# Recognizing a tyrosine and its neighbors on an Alteromonas immunity protein

A tyrosine, flanked by a phenylalanine and a pair of glutamates, is the landmark of this site on immunity protein 26 of a polymorphic toxin system from Alteromonas. The starting design, an 88-residue minibinder, lays its second helix against that tyrosine, while its third helix and a loop meet the surrounding surface. Every structure and every statement about binding here comes from computation rather than experiment.

Target sequence: MSTKIKASKGDLFSIQLSSETFALGQIVETVGDLLYLVVFSQKFESEIRDFNIEKMEIALASLSTDAKIWHGHWPILGNTRKNLNSIPKPFFKVHFYEEDQYFIESLTKDSIRPALDEELSKYPNRFSITPKRLENATKAYFGFETWDERFNKLKFHA

Starting binder: MEELIDRLVEIFREAAEEKSDDTEPHEAFYKEVFKVAKEAGLTRRERREVVEAFKVELLRAIDTGNPDSARAYFEELFDRLEERRKQQ

Computed backbone of the complex, before any changes:
């Protein structure tokens, strides 16, 4: 019986792209029961080894669940937090039903304020995706599958 | 509280049938969850917490193909909410 894998901030994980290629991902932040995940732009043609996390650029980012980490589909390779402070974290717009009004909300929800009308076009809606959606977008980013327009919002903007 | 959970499970099953890998398209379902929680007398904070919990569990259910775990999930959620009310 396999041991379930607990996800932690800073965890590095692999996504298999093909029989011989892999992408590297990282848990940048935990947000309640969700994870803020990034996928780096480097493709690995063998086992993921000998990388310098501080020099790697981010291709994709999104909130998601821990499902593929917990079930071992995305093996954990290690943990580091040394690059996390340099990763910009998004703000989102969120419609609050009680107020019938949009708010600007930080990733971890520690900053929440009413949105100005001119800000409604500046911030994306808060959303989360399945790990399957992130994996499909990763494969498409590296050219193994066709890019879907629904993946566009997953592109990381520094 | 059982009636609230029954209604949440019903909304949940309808939303899960759409099988969206993204939380963004399900706004109408979230509004209904909010309405049901408000009618049940949940506080403003509790209503937001229930809507967020619904979103997370829906995403998990779609990813795993198993929406039937939703009742147990909501039962645990409301046990926590009721315990928190006793401490206030």
């Amino acid at each position: 019986m396999s041991t379930k894998i607990k996800a932690s901030k800073g965890d590095l994980f692999s996504i298999q792209l093909s029989s011989e290629t892999f992408a590297l991902g990282q848990i940048v932040e935990t947000v309640g029961d969700l994870l803020y995940l990034v996928v780096f732009s480097q493709k690995f043609e063998s086992e993921i080894r000998d990388f310098n996390i501080e020099k790697m650029e981010i291709a994709l980012a999104s909130l998601s669940t821990d499902a593929k980490i917990w079930h071992g589909h995305w093996p954990i390779l290690g943990n580091t937090r040394k690059n996390l402070n340099s990763i910009p974290k998004p703000f989102f717009k969120v419609h609050f039903y009680e107020e019938d009004q949009y708010f600007i909300e930080s990733l971890t929800k520690d900053s929440i304020r009413p949105a100005l009308d001119e800000e409604l076009s500046k911030y994306p809606n808060r959303f989360s995706i399945t790990p399957k959606r992130l994996e499909n977008a990763t494969k498409a980013y590296f050219g193994f599958e066709t890019w879907d327009e629904r993946f566009n919002k997953l592109k990381f903007h520094a | 509280m059982e009636e609230l959970i029954d209604r949440l499970v019903e909304i949940f099953r309808e939303a899960a049938e759409e099988k969206s890998d993204d939380t963004e398209p399900h706004e109408a379902f979230y509004k209904e969850v909010f309405k049901v929680a408000k009618e049940a007398g949940l506080t403003r904070r509790e209503r937001r917490e229930v809507v967020e919990a619904f979103k997370v569990e829906l995403l998990r259910a779609i990813d795993t193909g198993n929406p039937d775990s939703a009742r147990a999930y909501f039962e645990e959620l409301f046990d926590r909410l009721e315990e928190r009310r006793k401490q206030q």

Each mutant carries one swap in the binder and is compared with the best design so far, from which it is made.

## Around the target's Y97

The swap K31L replaces a helix 2 lysine that rests against the target's Y97. This mutant's predicted binding is on par with that of the starting design. Leucine keeps the contact, suggesting that the hydrocarbon part of lysine matters more here than its charge. K31 stays.

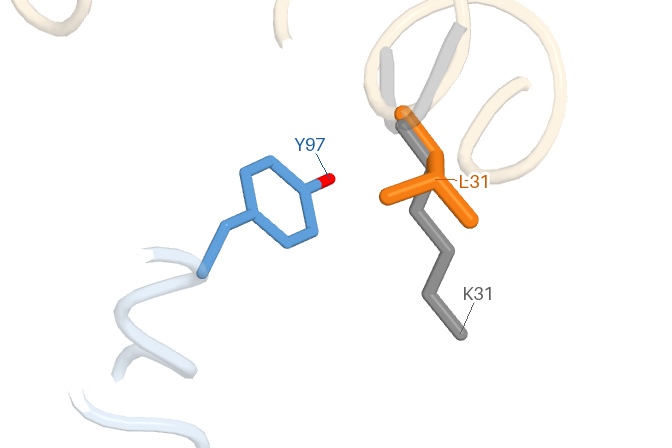
K31L beside target Y97, with the old side chain in gray, the new one in orange and the target in blue. Dashes in these pictures mark polar contacts in a single prediction; the text follows the consensus of the predictions, so the two can differ.

V51Q lengthens a helix 3 residue that only grazes target Y97. Given this swap, the model expects diminished binding. Glutamine now lies against the tyrosine, but the binder's Y30 loses its own contact with it. The longer, polar side chain may compete with a neighbor better suited to the ring, and valine is retained.

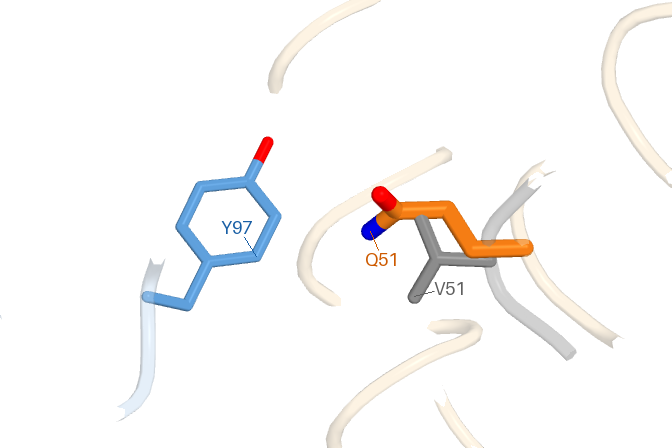
V51Q beside target Y97.

## The T130 segment and the F96 edge

D21Q removes the charge from a binder loop aspartate that hydrogen-bonds to target T130, including backbone to backbone, and forms a salt bridge with target R133. The swap is predicted to be highly detrimental to binding and is dropped. The mutant cannot be placed reliably on the target, so its contacts are unknown. Possibly the loop needs a negative charge to settle against this basic patch.

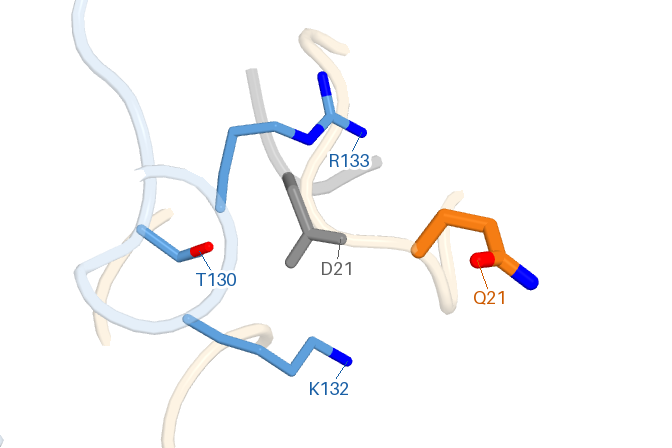
D21Q, laid onto the earlier design's pose, with target T130, K132 and R133.

R48Y puts an aromatic ring on helix 3, where arginine leans on the target's F96. As modeled, it appears to enhance binding. The new tyrosine sits against target Y97 and hydrogen-bonds to its backbone, while binder V56 gains contact with target D33 and binder Y30 loses contact with Y97. A rigid ring with a polar tip plausibly suits this aromatic edge better than a flexible arginine. R48Y is carried forward.

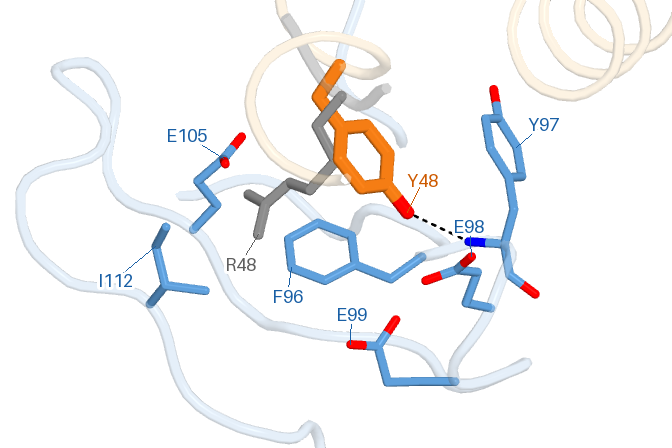
R48Y among target F96, Y97, E98, E99 and E105.

D63I changes a helix 3 aspartate that, in the R48Y design, touches target T130 and hydrogen-bonds to the backbone of target K132. In the modeled complex, this mutant binds far less favorably than the best design so far. Isoleucine contacts the target's A67, T130 and P131, but the hydrogen bond disappears, as does the contact of binder V56 with target D33. Added hydrocarbon apparently cannot replace a polar group here, so D63 stays.

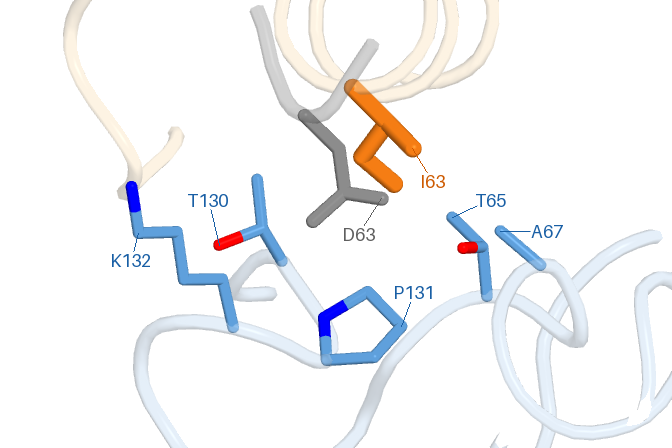
D63I with target T65, A67, T130, P131 and K132.

## The acidic and basic patches

K38I removes a helix 2 lysine that forms a salt bridge with the target's E98. The mutant's computed binding matches that of the best design so far. Isoleucine finds no lasting partner, but binder R44 now pairs with E98, which may offset the loss. The swap is not kept.

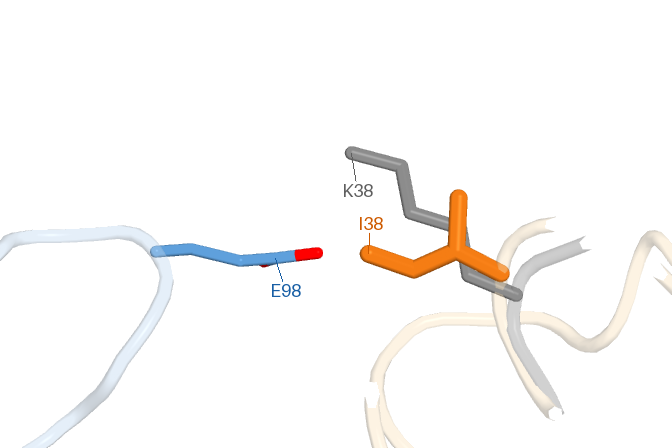
K38I near target E98.

D21W places a bulky indole where the loop aspartate engages the target's T130 and R133. With this swap, binding is expected to be greatly diminished. No dependable arrangement of the complex emerges, so contacts cannot explain the result. Since glutamine also fares badly, the missing carboxylate is a likelier common cause than bulk alone. D21 remains.

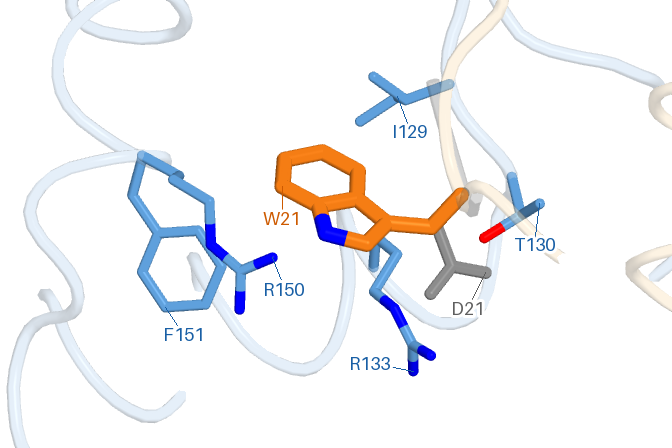
D21W with target I129, T130, R133, R150 and F151.

R44Q neutralizes a helix 3 arginine that is paired with the target's E99. The swap is likely neutral for predicted binding. Glutamine hydrogen-bonds to target E98 and E99, and binder D63 gains contact with target P131. The hydrogen bonds seem a fair exchange for the salt bridge, and R44 is left in place.

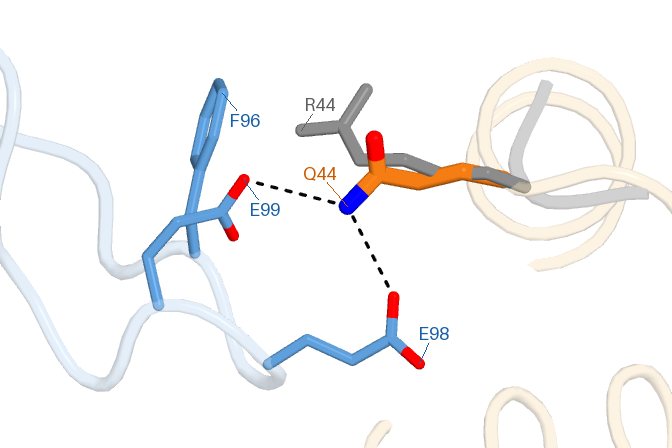
R44Q with target F96, E98 and E99.

E24N shortens and neutralizes a loop glutamate that hydrogen-bonds to target N125 and forms a salt bridge with target K153. In the model, it appears to impair binding severely. Asparagine merely brushes the target's N125, R126, F127 and K153, and a new contact between binder D63 and target P131 does not compensate. Reach and charge probably both contribute, though this swap cannot separate them. E24 is retained.

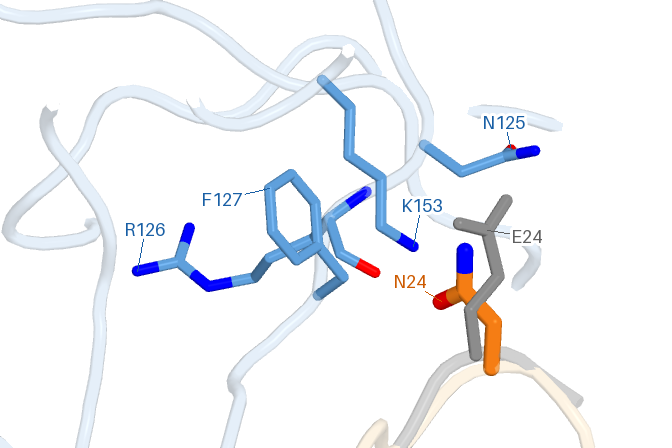
E24N with target N125, R126, F127 and K153.

## The turn from F96 to E99

F34E puts an acid on helix 2, where phenylalanine lies against the target's Y97 and E98. In the computed complex, this mutant binds more favorably than the best design so far. Glutamate keeps both contacts and adds hydrogen bonds to the backbone of both residues. Backbone NH groups are good partners for a carboxylate, and they may outweigh repulsion from the nearby target E99.

The surroundings shift too. Binder Y30, K38 and R44 settle against target Y97, E98 and F96, respectively. Binder R44 and R47 lose their respective salt bridges to target E99 and E98, and binder Y48 gives up its hydrogen bond to the Y97 backbone. F34E is carried forward alongside R48Y.

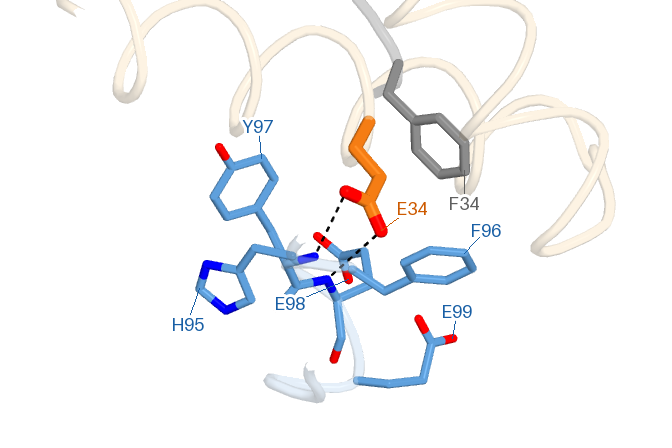
F34E with target H95, F96, Y97, E98 and E99.

R44M replaces an arginine that now rests on the target's F96 and E99. This mutant's predicted binding is level with that of the best design so far. Methionine keeps both contacts and reaches target F103, while binder E34 gains contact with F96. Together with R44Q, this suggests that positive charge is dispensable here. The swap is not adopted.

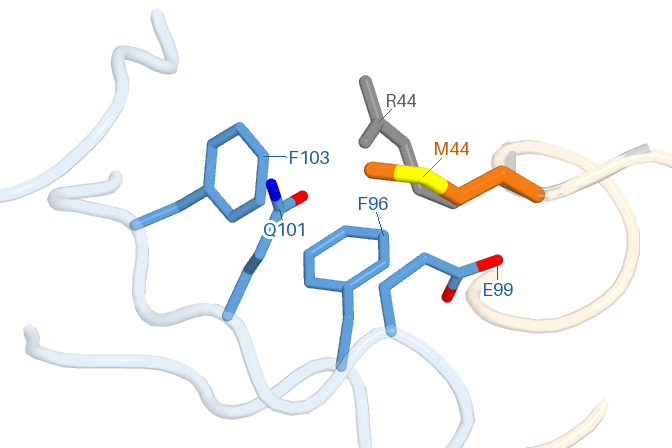
R44M with target F96, E99, Q101 and F103.

## The binder's loop and second helix

D21E adds a methylene to the loop aspartate, which at this stage hydrogen-bonds to target T130 and touches target R133 without a salt bridge. Given this swap, the model expects unaltered binding. Glutamate preserves those contacts and adds a salt bridge to target K132. Set beside glutamine and tryptophan, it implies that the position needs an acid but tolerates either length. The design keeps D21.

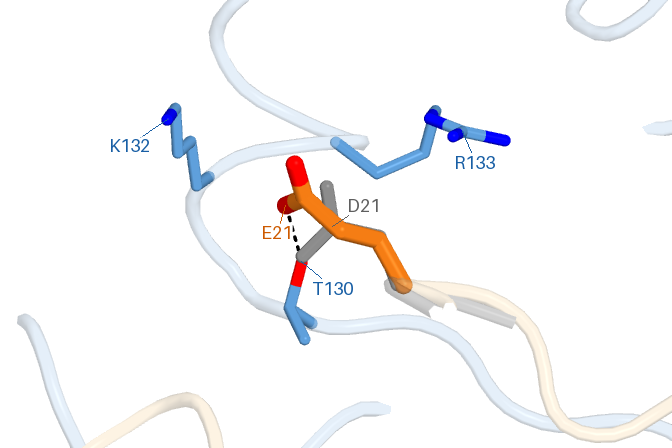
D21E with target T130, K132 and R133.

K35R exchanges one base for another at a helix 2 position that scarcely reaches the target's E98. The swap is predicted to be neutral for binding. Arginine also only skims E98, although binder R44 picks up contact with target F103. The position seems too peripheral for the exchange to matter, and K35 stays.

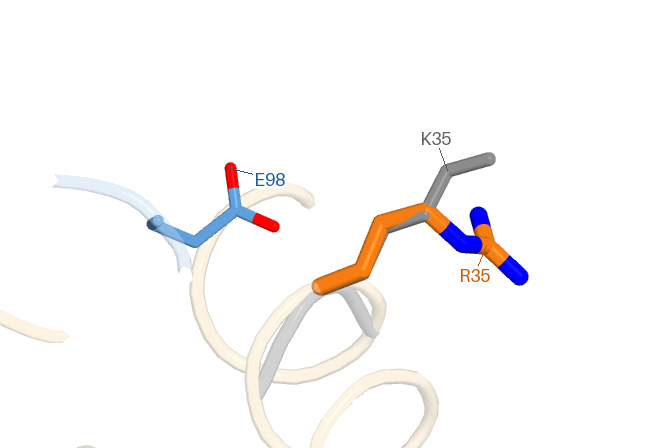
K35R near target E98.

K31R alters the lysine lying against the target's Y97. As modeled, it appears to leave binding unaffected. Arginine touches the tyrosine as lysine and leucine do, so each presumably offers enough surface for the ring. The swap is not carried forward.

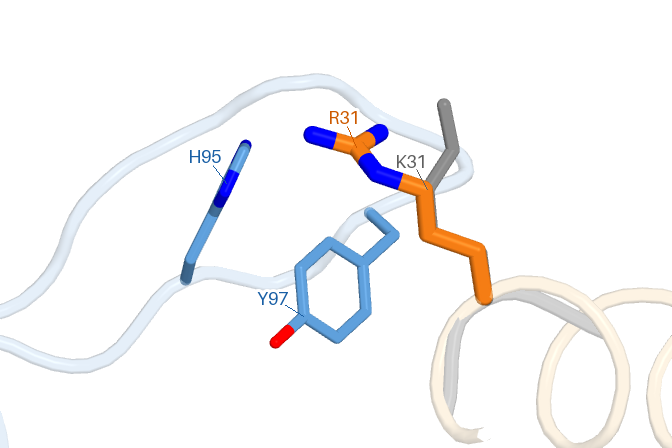
K31R with target H95 and Y97.

E27D shortens a helix 2 glutamate that also rests against target Y97. In the predicted complex, the mutant binds far less favorably than the best design so far. Aspartate hardly reaches the tyrosine, and binder D21 loses its hydrogen bonds and packing with target T130. Because the charge is unchanged, the likely issue is length, or aspartate's poorer fit in a helix, with effects that spread to the preceding loop. E27 is kept.

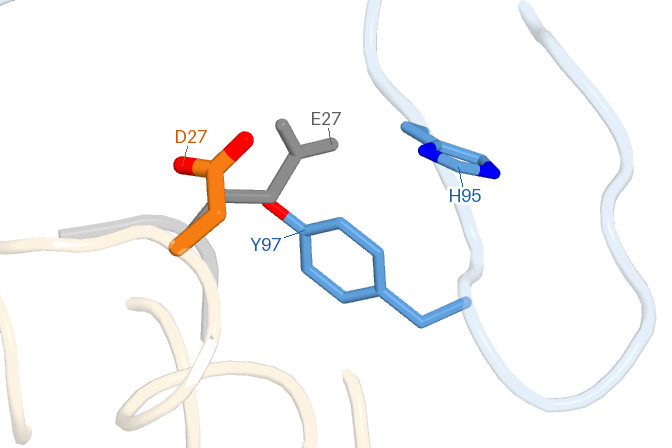
E27D with target H95 and Y97.

## The whole interface

The best design overall combines R48Y and F34E. Its predicted binding is far better than that of the start, and its interface is modeled with confidence.

Final binder: MEELIDRLVEIFREAAEEKSDDTEPHEAFYKEVEKVAKEAGLTRRERYEVVEAFKVELLRAIDTGNPDSARAYFEELFDRLEERRKQQ

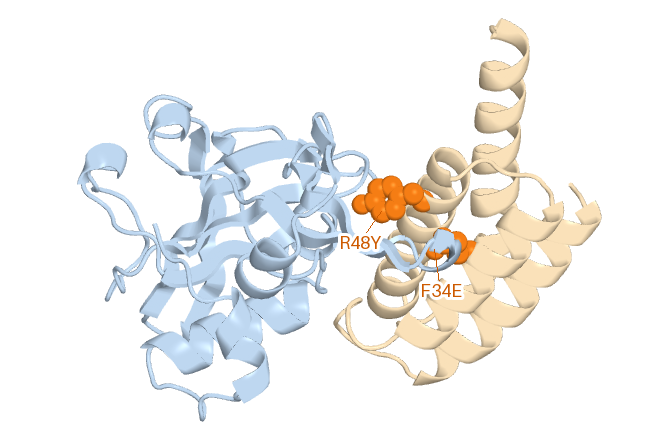
The final complex, with the target in pale blue, the binder in pale orange and the swapped side chains, E34 and Y48, as orange spheres.

The predictions favor an acidic binder loop along the target's N125 to R133 stretch. Binder position 21 should be aspartate or glutamate, and position 24 a glutamate that reaches target N125 and K153. Between them, binder T23 pairs backbone to backbone with target S128, although no swap tests it.

Around the target's Y97, the predictions favor a full-length glutamate at binder position 27 and another at 34 to accept backbone hydrogen bonds. On helix 3 they favor tyrosine at 48, which ends up against target F96 and hydrogen-bonded to target E105, and aspartate at 63, which ends up hydrogen-bonded to target T65. Binder positions 31, 35, 38 and 44 tolerate the swaps tried without gaining from them.

The changes to avoid, by these predictions, are neutral residues at 21, shortened side chains at 24 and 27, glutamine in place of valine at 51, and a hydrophobic replacement such as isoleucine at 63.